Researcher: The binder covers an exposed stretch of strands and a neighbouring, arginine-rich helical surface on the small ribosomal subunit protein uS7c of Thalassiosira pseudonana.

The target sequence is MSRRNISKKRFPKADPTYNSYLVSLLVTRILKSGKKNLAQNIVNSAFDIIKSKTNEDPLVIFEKAIRNASPVVEVKARRIGGSTYQVPIEVSSFRATNLALRWIIQYSRQRVGRTMSIKLASEIIDTANDIGNTIKKKEETHKMADANKAFAHFRY

The starting minibinder, 92 residues long, is SVEEKAFELFQNSKPNLQEMVKNGDKSSTFKVTVDGKVYTVKATLMDVYFEPPKDIRYHTFYLEGVIEGKKVSAEVTLDSNGNLEIRLIKIQ

This is the structural model for those sequences.
Amino acid sequence: MSRRNISKKRFPKADPTYNSYLVSLLVTRILKSGKKNLAQNIVNSAFDIIKSKTNEDPLVIFEKAIRNASPVVEVKARRIGGSTYQVPIEVSSFRATNLALRWIIQYSRQRVGRTMSIKLASEIIDTANDIGNTIKKKEETHKMADANKAFAHFRY
Amino acid sequence: SVEEKAFELFQNSKPNLQEMVKNGDKSSTFKVTVDGKVYTVKATLMDVYFEPPKDIRYHTFYLEGVIEGKKVSAEVTLDSNGNLEIRLIKIQ
């Protein structure tokens, strides 16, 4: 049978190759329409490329990339007294991790490269080195919040 | 202002976004009324994720339209409890 797709309260299981919750989230988000084995192969190949290029543990590199890409603050639009403000709010660890994963995958797909594995590996390495489009997106998010810090008292 | 109209435009898009979730649509163009004027909004599904401890599913959309000749856009998240959050309103 297909996975228990509509089941509530399910935590993603650790990835079978790297025994990591974050890797399992990456596989799940790369997955389109039930091709888990294909998604797992893409991630495994990307990690092999990371190892080949950096000569470091690819899991450590990926975890660093997620930390570097995780925003602390963002803006949310609020209406107060008929006016609209972009109000800085703190980002929960759950949302921050999901944003980091979204951006890494999104900007991987936008890269030039023969395969998704090559594109994903390149984006992860760049993000771990605090450069690239994923990091630019995090920095823009922080810059927007910073530009609106005068409105922080409206978050409540 | 254009930002205030954009906020209302995207807020008023909620029923259309709920219909997109119900139907499994990845993109849709629809009409939304703000202060008696009708605007066209294009919504593209950007992300879906699930928050296990809270059993909440999130759909994130990129919404765009034109108000007074200016392109407006935002990131809008709809959760499975019906809450809508509008982020990163841009006017170009």
């Amino acid at each position: 049978m297909s996975r228990r797709n509509i089941s509530k309260k399910r935590f993603p299981k650790a990835d079978p190759t790297y025994n990591s919750y974050l890797v399992s989230l990456l596989v799940t988000r790369i997955l389109k329409s039930g091709k888990k084995n294909l998604a797992q192969n893409i991630v495994n190949s990307a990690f092999d490329i990371i190892k080949s290029k950096t000569n470091e543990d690819p899991l450590v590199i990926f975890e660093k990339a997620i930390r570097n890409a995780s925003p602390v603050v963002e803006v949310k639009a609020r209406r107060i007294g008929g006016s609209t403000y972009q109000v800085p709010i703190e980002v929960s660890s759950f949302r921050a991790t999901n944003l980091a994963l979204r951006w890494i995958i999104q900007y991987s797909r936008q890269r030039v490269g023969r395969t998704m594995s090559i594109k994903l590996a390149s984006e992860i390495i760049d993000t771990a080195n605090d450069i690239g489009n994923t990091i630019k997106k995090k920095e823009e998010t922080h810059k927007m919040a910073d530009a609106n810090k005068a409105f922080a008292h409206f978050r409540y | 202002s254009v930002e205030e109209k954009a906020f209302e435009l995207f807020q008023n898009s909620k029923p259309n976004l709920q219909e997109m979730v119900k139907n499994g649509d990845k993109s849709s163009t629809f009409k939304v009324t703000v202060d008696g004027k009708v605007y066209t909004v294009k919504a593209t599904l950007m992300d879906v994720y699930f928050e296990p401890p809270k059993d909440i599913r999130y759909h994130t959309f990129y919404l765009e339209g034109v108000i007074e000749g200016k392109k407006v856009s935002a990131e809008v998240t709809l959760d499975s409890n019906g809450n809508l959050e509008i982020r990163l309103i841009k006017i170009q």

Modeller: Every structure and binding outcome here is predicted by computation, and none is measured.

Researcher: What does serine in place of Glu51 do, in the binder's second strand?

Modeller: Predicted affinity is far lower. Glu51 rests against the target's Phe94, whereas the mutant cannot be placed reliably on the target. Serine may be too short to reach the ring. The starting design remains the template, the best so far, on which each substitution is made.

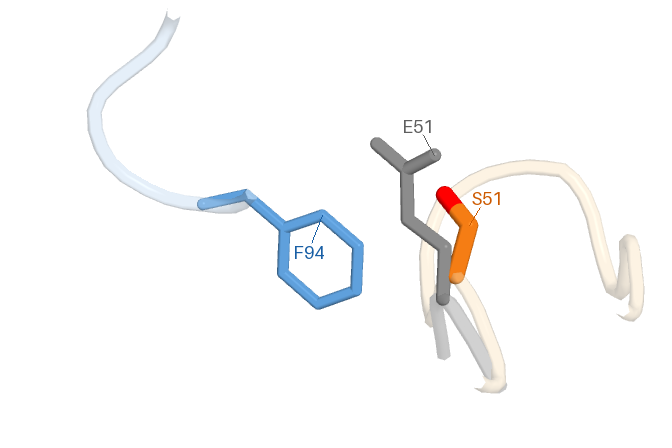
Serine (orange) in place of Glu51 (gray), overlaid on the template's pose, with target Phe94 in blue. In every panel, a dashed line is a polar contact in that particular model; the discussion ignores those that don't recur across predictions.

Researcher: And aspartate in place of Glu51?

Modeller: This is predicted to be severely damaging, so glutamate stays. Again no dependable binding arrangement emerges. Aspartate keeps the charge on a shorter chain, which suggests that charge alone is insufficient.

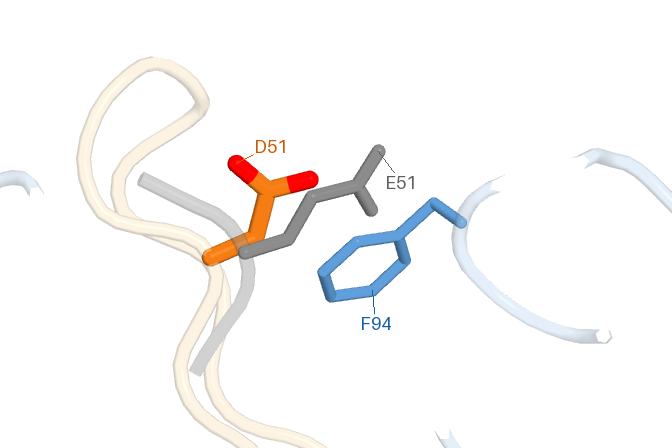
Aspartate in place of Glu51, overlaid on the template's pose beside target Phe94.

Researcher: What about leucine in place of Glu3, in the first helix?

Modeller: The mutant is superior by the score and becomes the template. Glutamate only grazes the target's Thr84 and Gln86, while leucine settles against Thr84, whose methyl group plausibly suits a nonpolar neighbour. Some contacts disappear elsewhere, including the salt bridge from binder Asp47 to target Arg102.

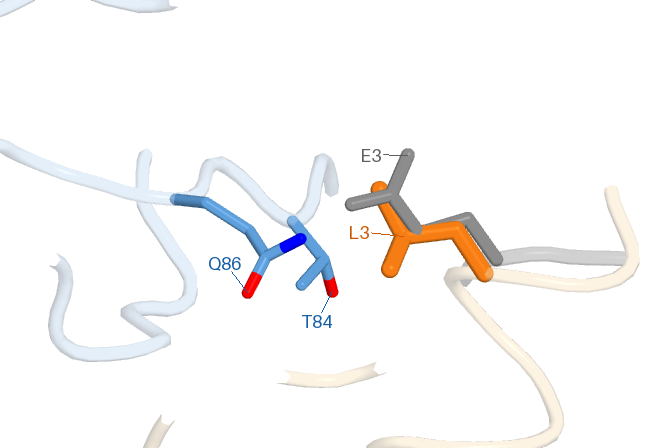
Leucine in place of Glu3, with target Thr84 and Gln86.

Researcher: With Leu3 present, how does aspartate in place of Glu51 fare?

Modeller: It is again far inferior by the score and is dropped. The template's glutamate lies against target Phe94, but the mutant's placement is uncertain. Leu3 apparently cannot compensate.

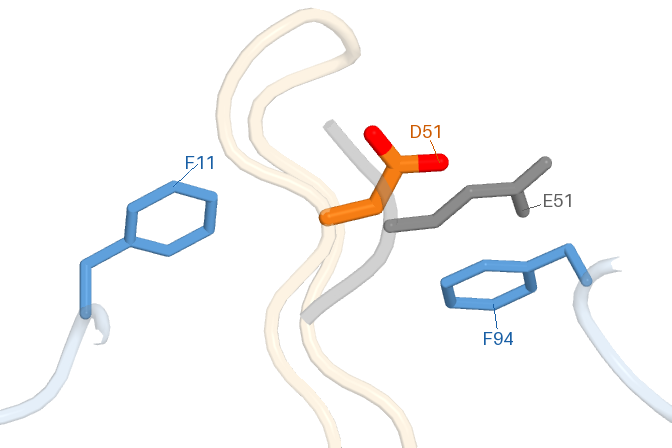
Aspartate in place of Glu51, overlaid on the template's pose with target Phe11 and Phe94.

Researcher: Back in the helix, what of aspartate in place of Glu4?

Modeller: Predicted affinity is higher, and Asp4 is carried forward. Glu4 touches target Thr84 and hydrogen-bonds through its own backbone to target Arg79. Aspartate instead hydrogen-bonds to both the backbone and side chain of Thr84. Those bonds may outweigh the accompanying loss of binder Glu8's salt bridge to Arg79.

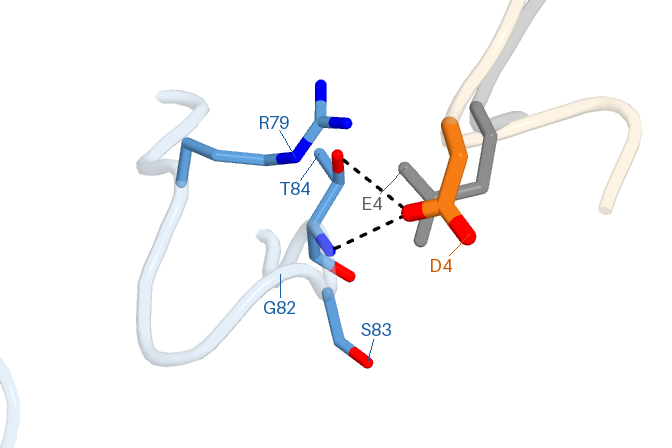
Aspartate in place of Glu4, with target Arg79, Gly82, Ser83 and Thr84.

Researcher: And glutamine in place of Asp55, in the third strand?

Modeller: It is predicted to be tolerated, leaving the template unchanged. Aspartate has no consistent partner. Glutamine meets target Lys9, but binder Tyr58 loses contact with target Phe94, so the effects may cancel.

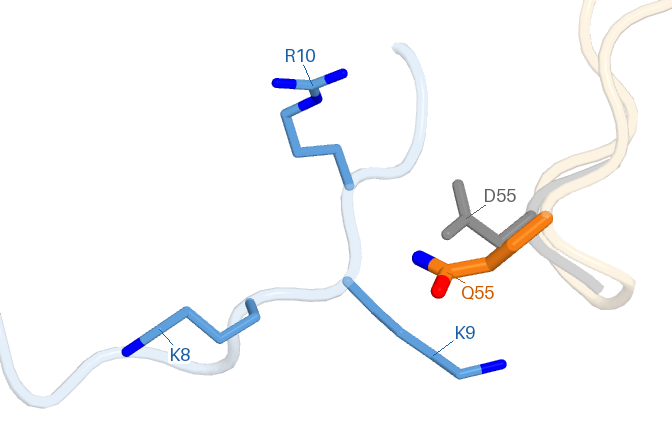
Glutamine in place of Asp55, with target Lys8, Lys9 and Arg10.

Researcher: What happens with isoleucine in place of Glu75, in the fourth strand?

Modeller: Predicted affinity is much lower, so Glu75 stays. It forms salt bridges with the target's Arg95 and Arg102, while isoleucine makes no lasting contact. The likely cost is removing a countercharge from this positive patch.

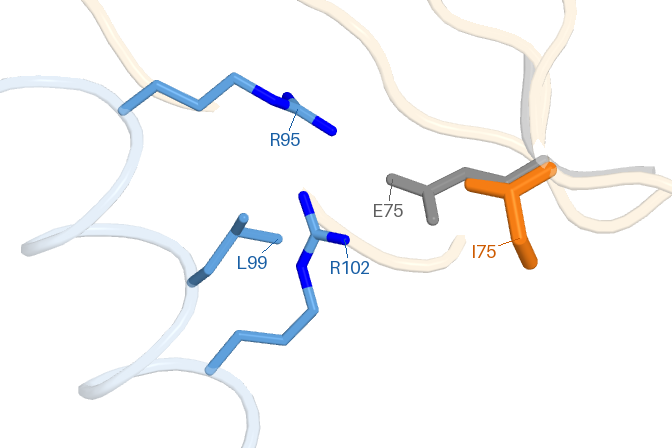
Isoleucine in place of Glu75, with target Arg95, Leu99 and Arg102.

Researcher: How about glutamine in place of Glu51?

Modeller: It is about level by the score and is not adopted. Glutamine preserves the contact with target Phe94, and binder Thr60 gains packing and a hydrogen bond with target Arg102. Taken with serine and aspartate, this suggests that position 51 needs length more than charge.

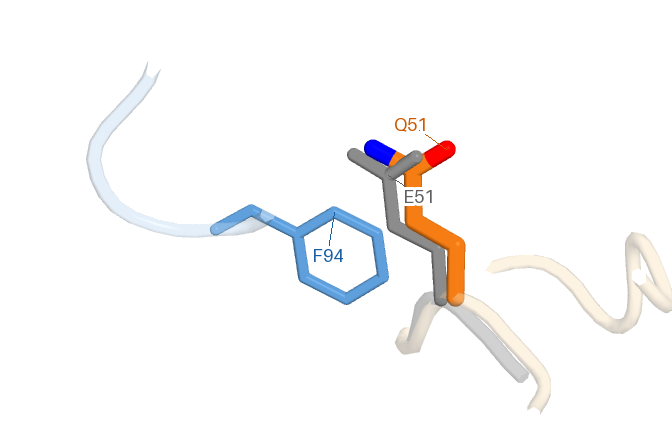
Glutamine in place of Glu51, with target Phe94.

Researcher: What does aspartate in place of Glu8 do in the helix?

Modeller: The substitution is predicted to be advantageous and joins the template. By now Glu8 hardly meets target Arg79, whereas aspartate forms a salt bridge with it. The shorter chain probably positions its carboxylate more suitably.

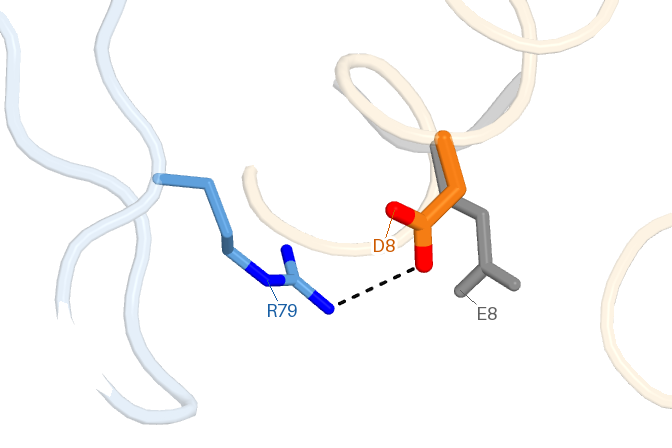
Aspartate in place of Glu8, with target Arg79.

Researcher: And phenylalanine in place of Leu88, in the loop after the fifth strand?

Modeller: Predicted affinity is about the same, and leucine stays. Both residues pair backbone to backbone with target Val75 and nestle against Val75 and Met144. The ring also reaches target Gln86, without evident benefit.

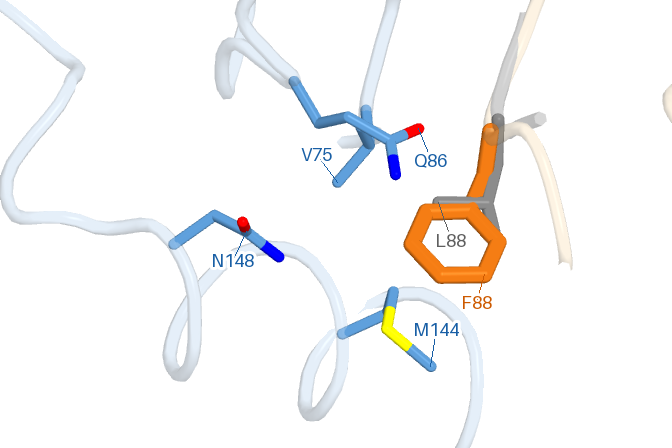
Phenylalanine in place of Leu88, with target Val75, Gln86, Met144 and Asn148.

Researcher: Next door, what about glycine in place of Arg87?

Modeller: This mutant has higher predicted affinity and becomes the template. Arginine forms a salt bridge with target Glu74 but also presses against the positive target Arg95. Glycine only brushes the target's strands. Relief of charge repulsion is a plausible explanation, although other contacts shift too. Binder Tyr49 gains a hydrogen bond to Arg95 and leaves target Arg29, while binder Glu75 loses its bridge to Arg95.

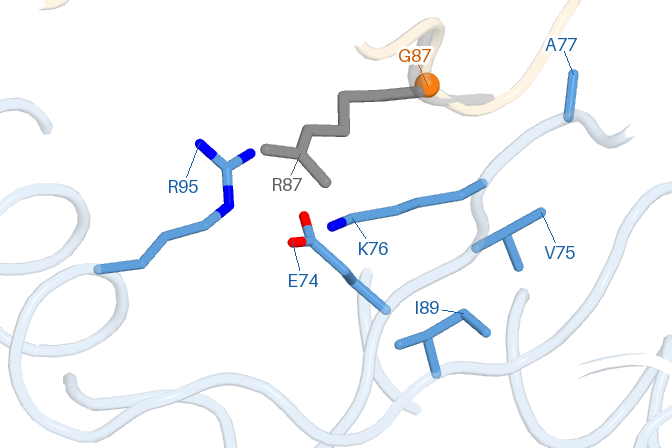
Glycine in place of Arg87, with target residues including Glu74, Lys76 and Arg95.

Researcher: On that template, how does tyrosine in place of Leu88 do?

Modeller: By the score it is comparable, so leucine remains. Tyrosine retains the backbone bond to target Val75 and the packing with Val75 and Met144, and adds target Gln86. Leucine seems already to supply what this nonpolar patch needs.

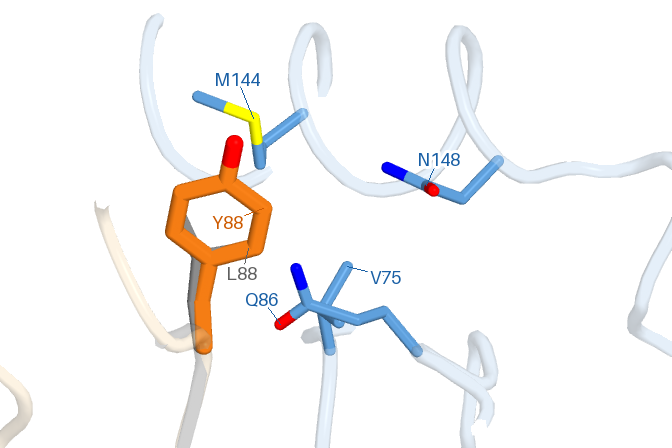
Tyrosine in place of Leu88, with target Val75, Gln86, Met144 and Asn148.

Researcher: And leucine in place of Ile89, in the same loop?

Modeller: That is predicted to be tolerated, and the template keeps isoleucine. Either isomer covers target Ala77 and bonds through its backbone to target Gln86, so branching appears unimportant. Elsewhere, binder Asp4 gains packing against target Arg79, and binder Leu3 loses it against Gln86.

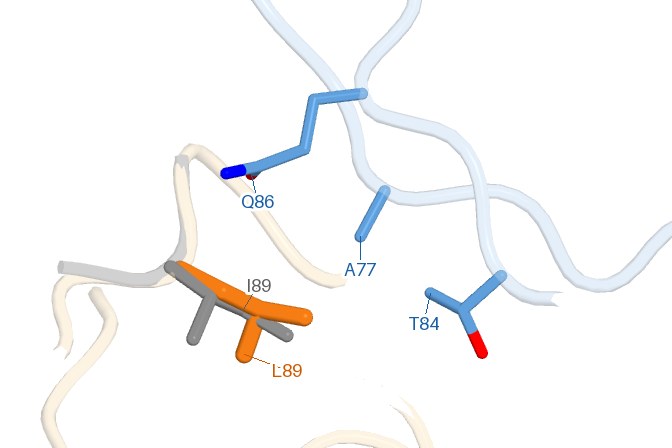
Leucine in place of Ile89, with target Ala77, Thr84 and Gln86.

Researcher: What of tryptophan in place of Pro52, in the loop after the second strand?

Modeller: Predicted affinity hardly moves, and proline stays. Proline lies against target Tyr21, while tryptophan lies along target Arg10, Phe11 and Pro12. The larger side chain seems to trade one patch for another of similar value.

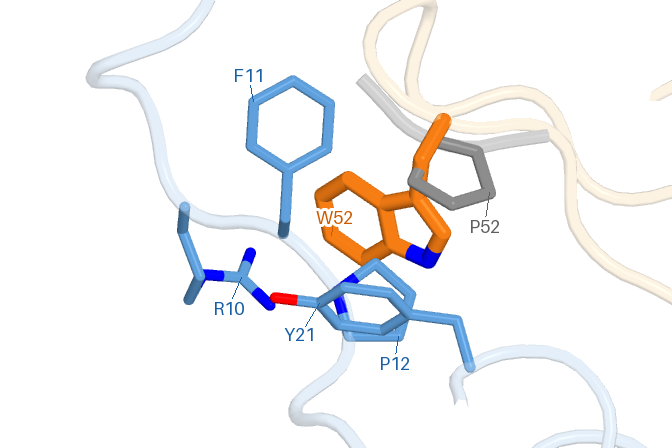
Tryptophan in place of Pro52, with target Arg10, Phe11, Pro12 and Tyr21.

Researcher: How does glutamine in place of Asp4 compare?

Modeller: The two are roughly equal by the score, so aspartate is retained. In this template Asp4 has a salt bridge and a backbone hydrogen bond to target Arg79, besides its bonds to target Thr84. Glutamine merely leans on Arg79 but keeps the Thr84 bonds. Since glutamate lacks them, those bonds may matter more than length or charge.

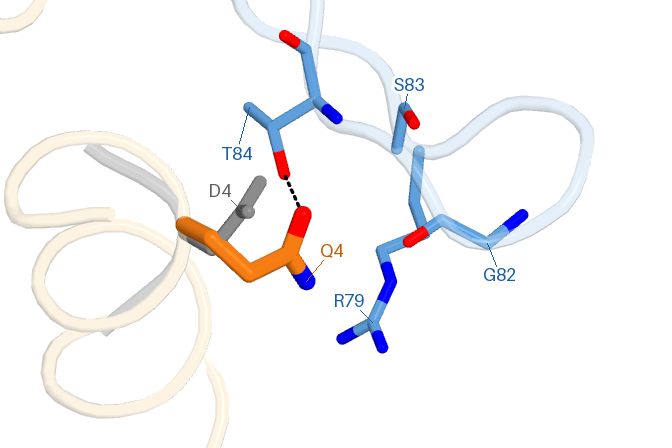
Glutamine in place of Asp4, with target Arg79, Gly82, Ser83 and Thr84.

Researcher: And lysine in place of Thr60, in the third strand?

Modeller: It is predicted to be damaging and is not kept. Threonine scarcely reaches target Arg102, whereas lysine brings a positive charge near both Arg102 and Arg95 on the target, probably causing repulsion.

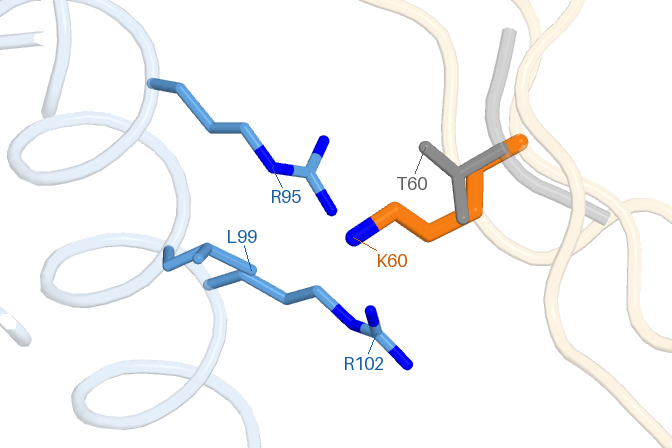
Lysine in place of Thr60, with target Arg95, Leu99 and Arg102.

Researcher: Which design ranks highest overall?

Modeller: The one carrying Leu3, Asp4, Asp8 and Gly87, which is far superior to the start by the score and has a confidently predicted interface.

Its sequence is SVLDKAFDLFQNSKPNLQEMVKNGDKSSTFKVTVDGKVYTVKATLMDVYFEPPKDIRYHTFYLEGVIEGKKVSAEVTLDSNGNLEIGLIKIQ

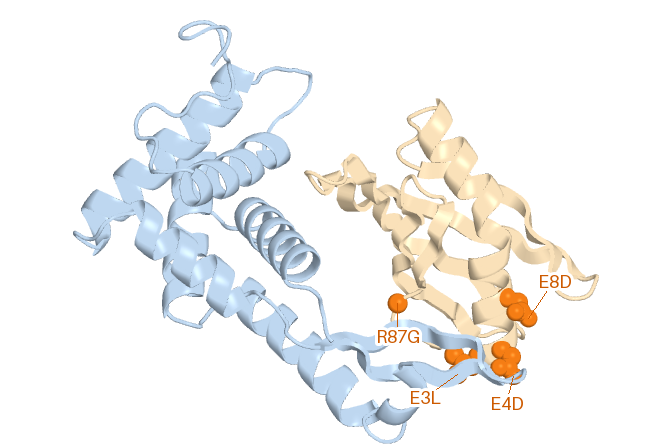
The final complex, with the target pale blue, the binder pale orange and side chains that differ from the start as orange spheres.

Researcher: So what does this target want from a binder?

Modeller: The predictions favor acidic residues facing its positive side chains: binder Asp4 and Asp8 at target Arg79, Asp47 at target Arg29, Glu85 at target Lys76, and notably Glu75 at target Arg102. At position 4, glutamine also serves, apparently by hydrogen-bonding to target Thr84.

Along the target's strands, they favor backbone pairing from binder Ile86 and Leu88 to target Ala77 and Val75, with nonpolar side chains at binder positions 3, 7 and 89. Position 88 accepts leucine or an aromatic ring. Target Phe94 is covered by binder Tyr49, Tyr58 and a side chain of glutamate or glutamine length at 51.

Extra bulk at binder positions 52 and 88 brings no clear predicted gain. The things to avoid are shortening residue 51, exchanging the acid at 75 for a nonpolar residue, and placing positive charge at 60 or 87, near the target's Arg95.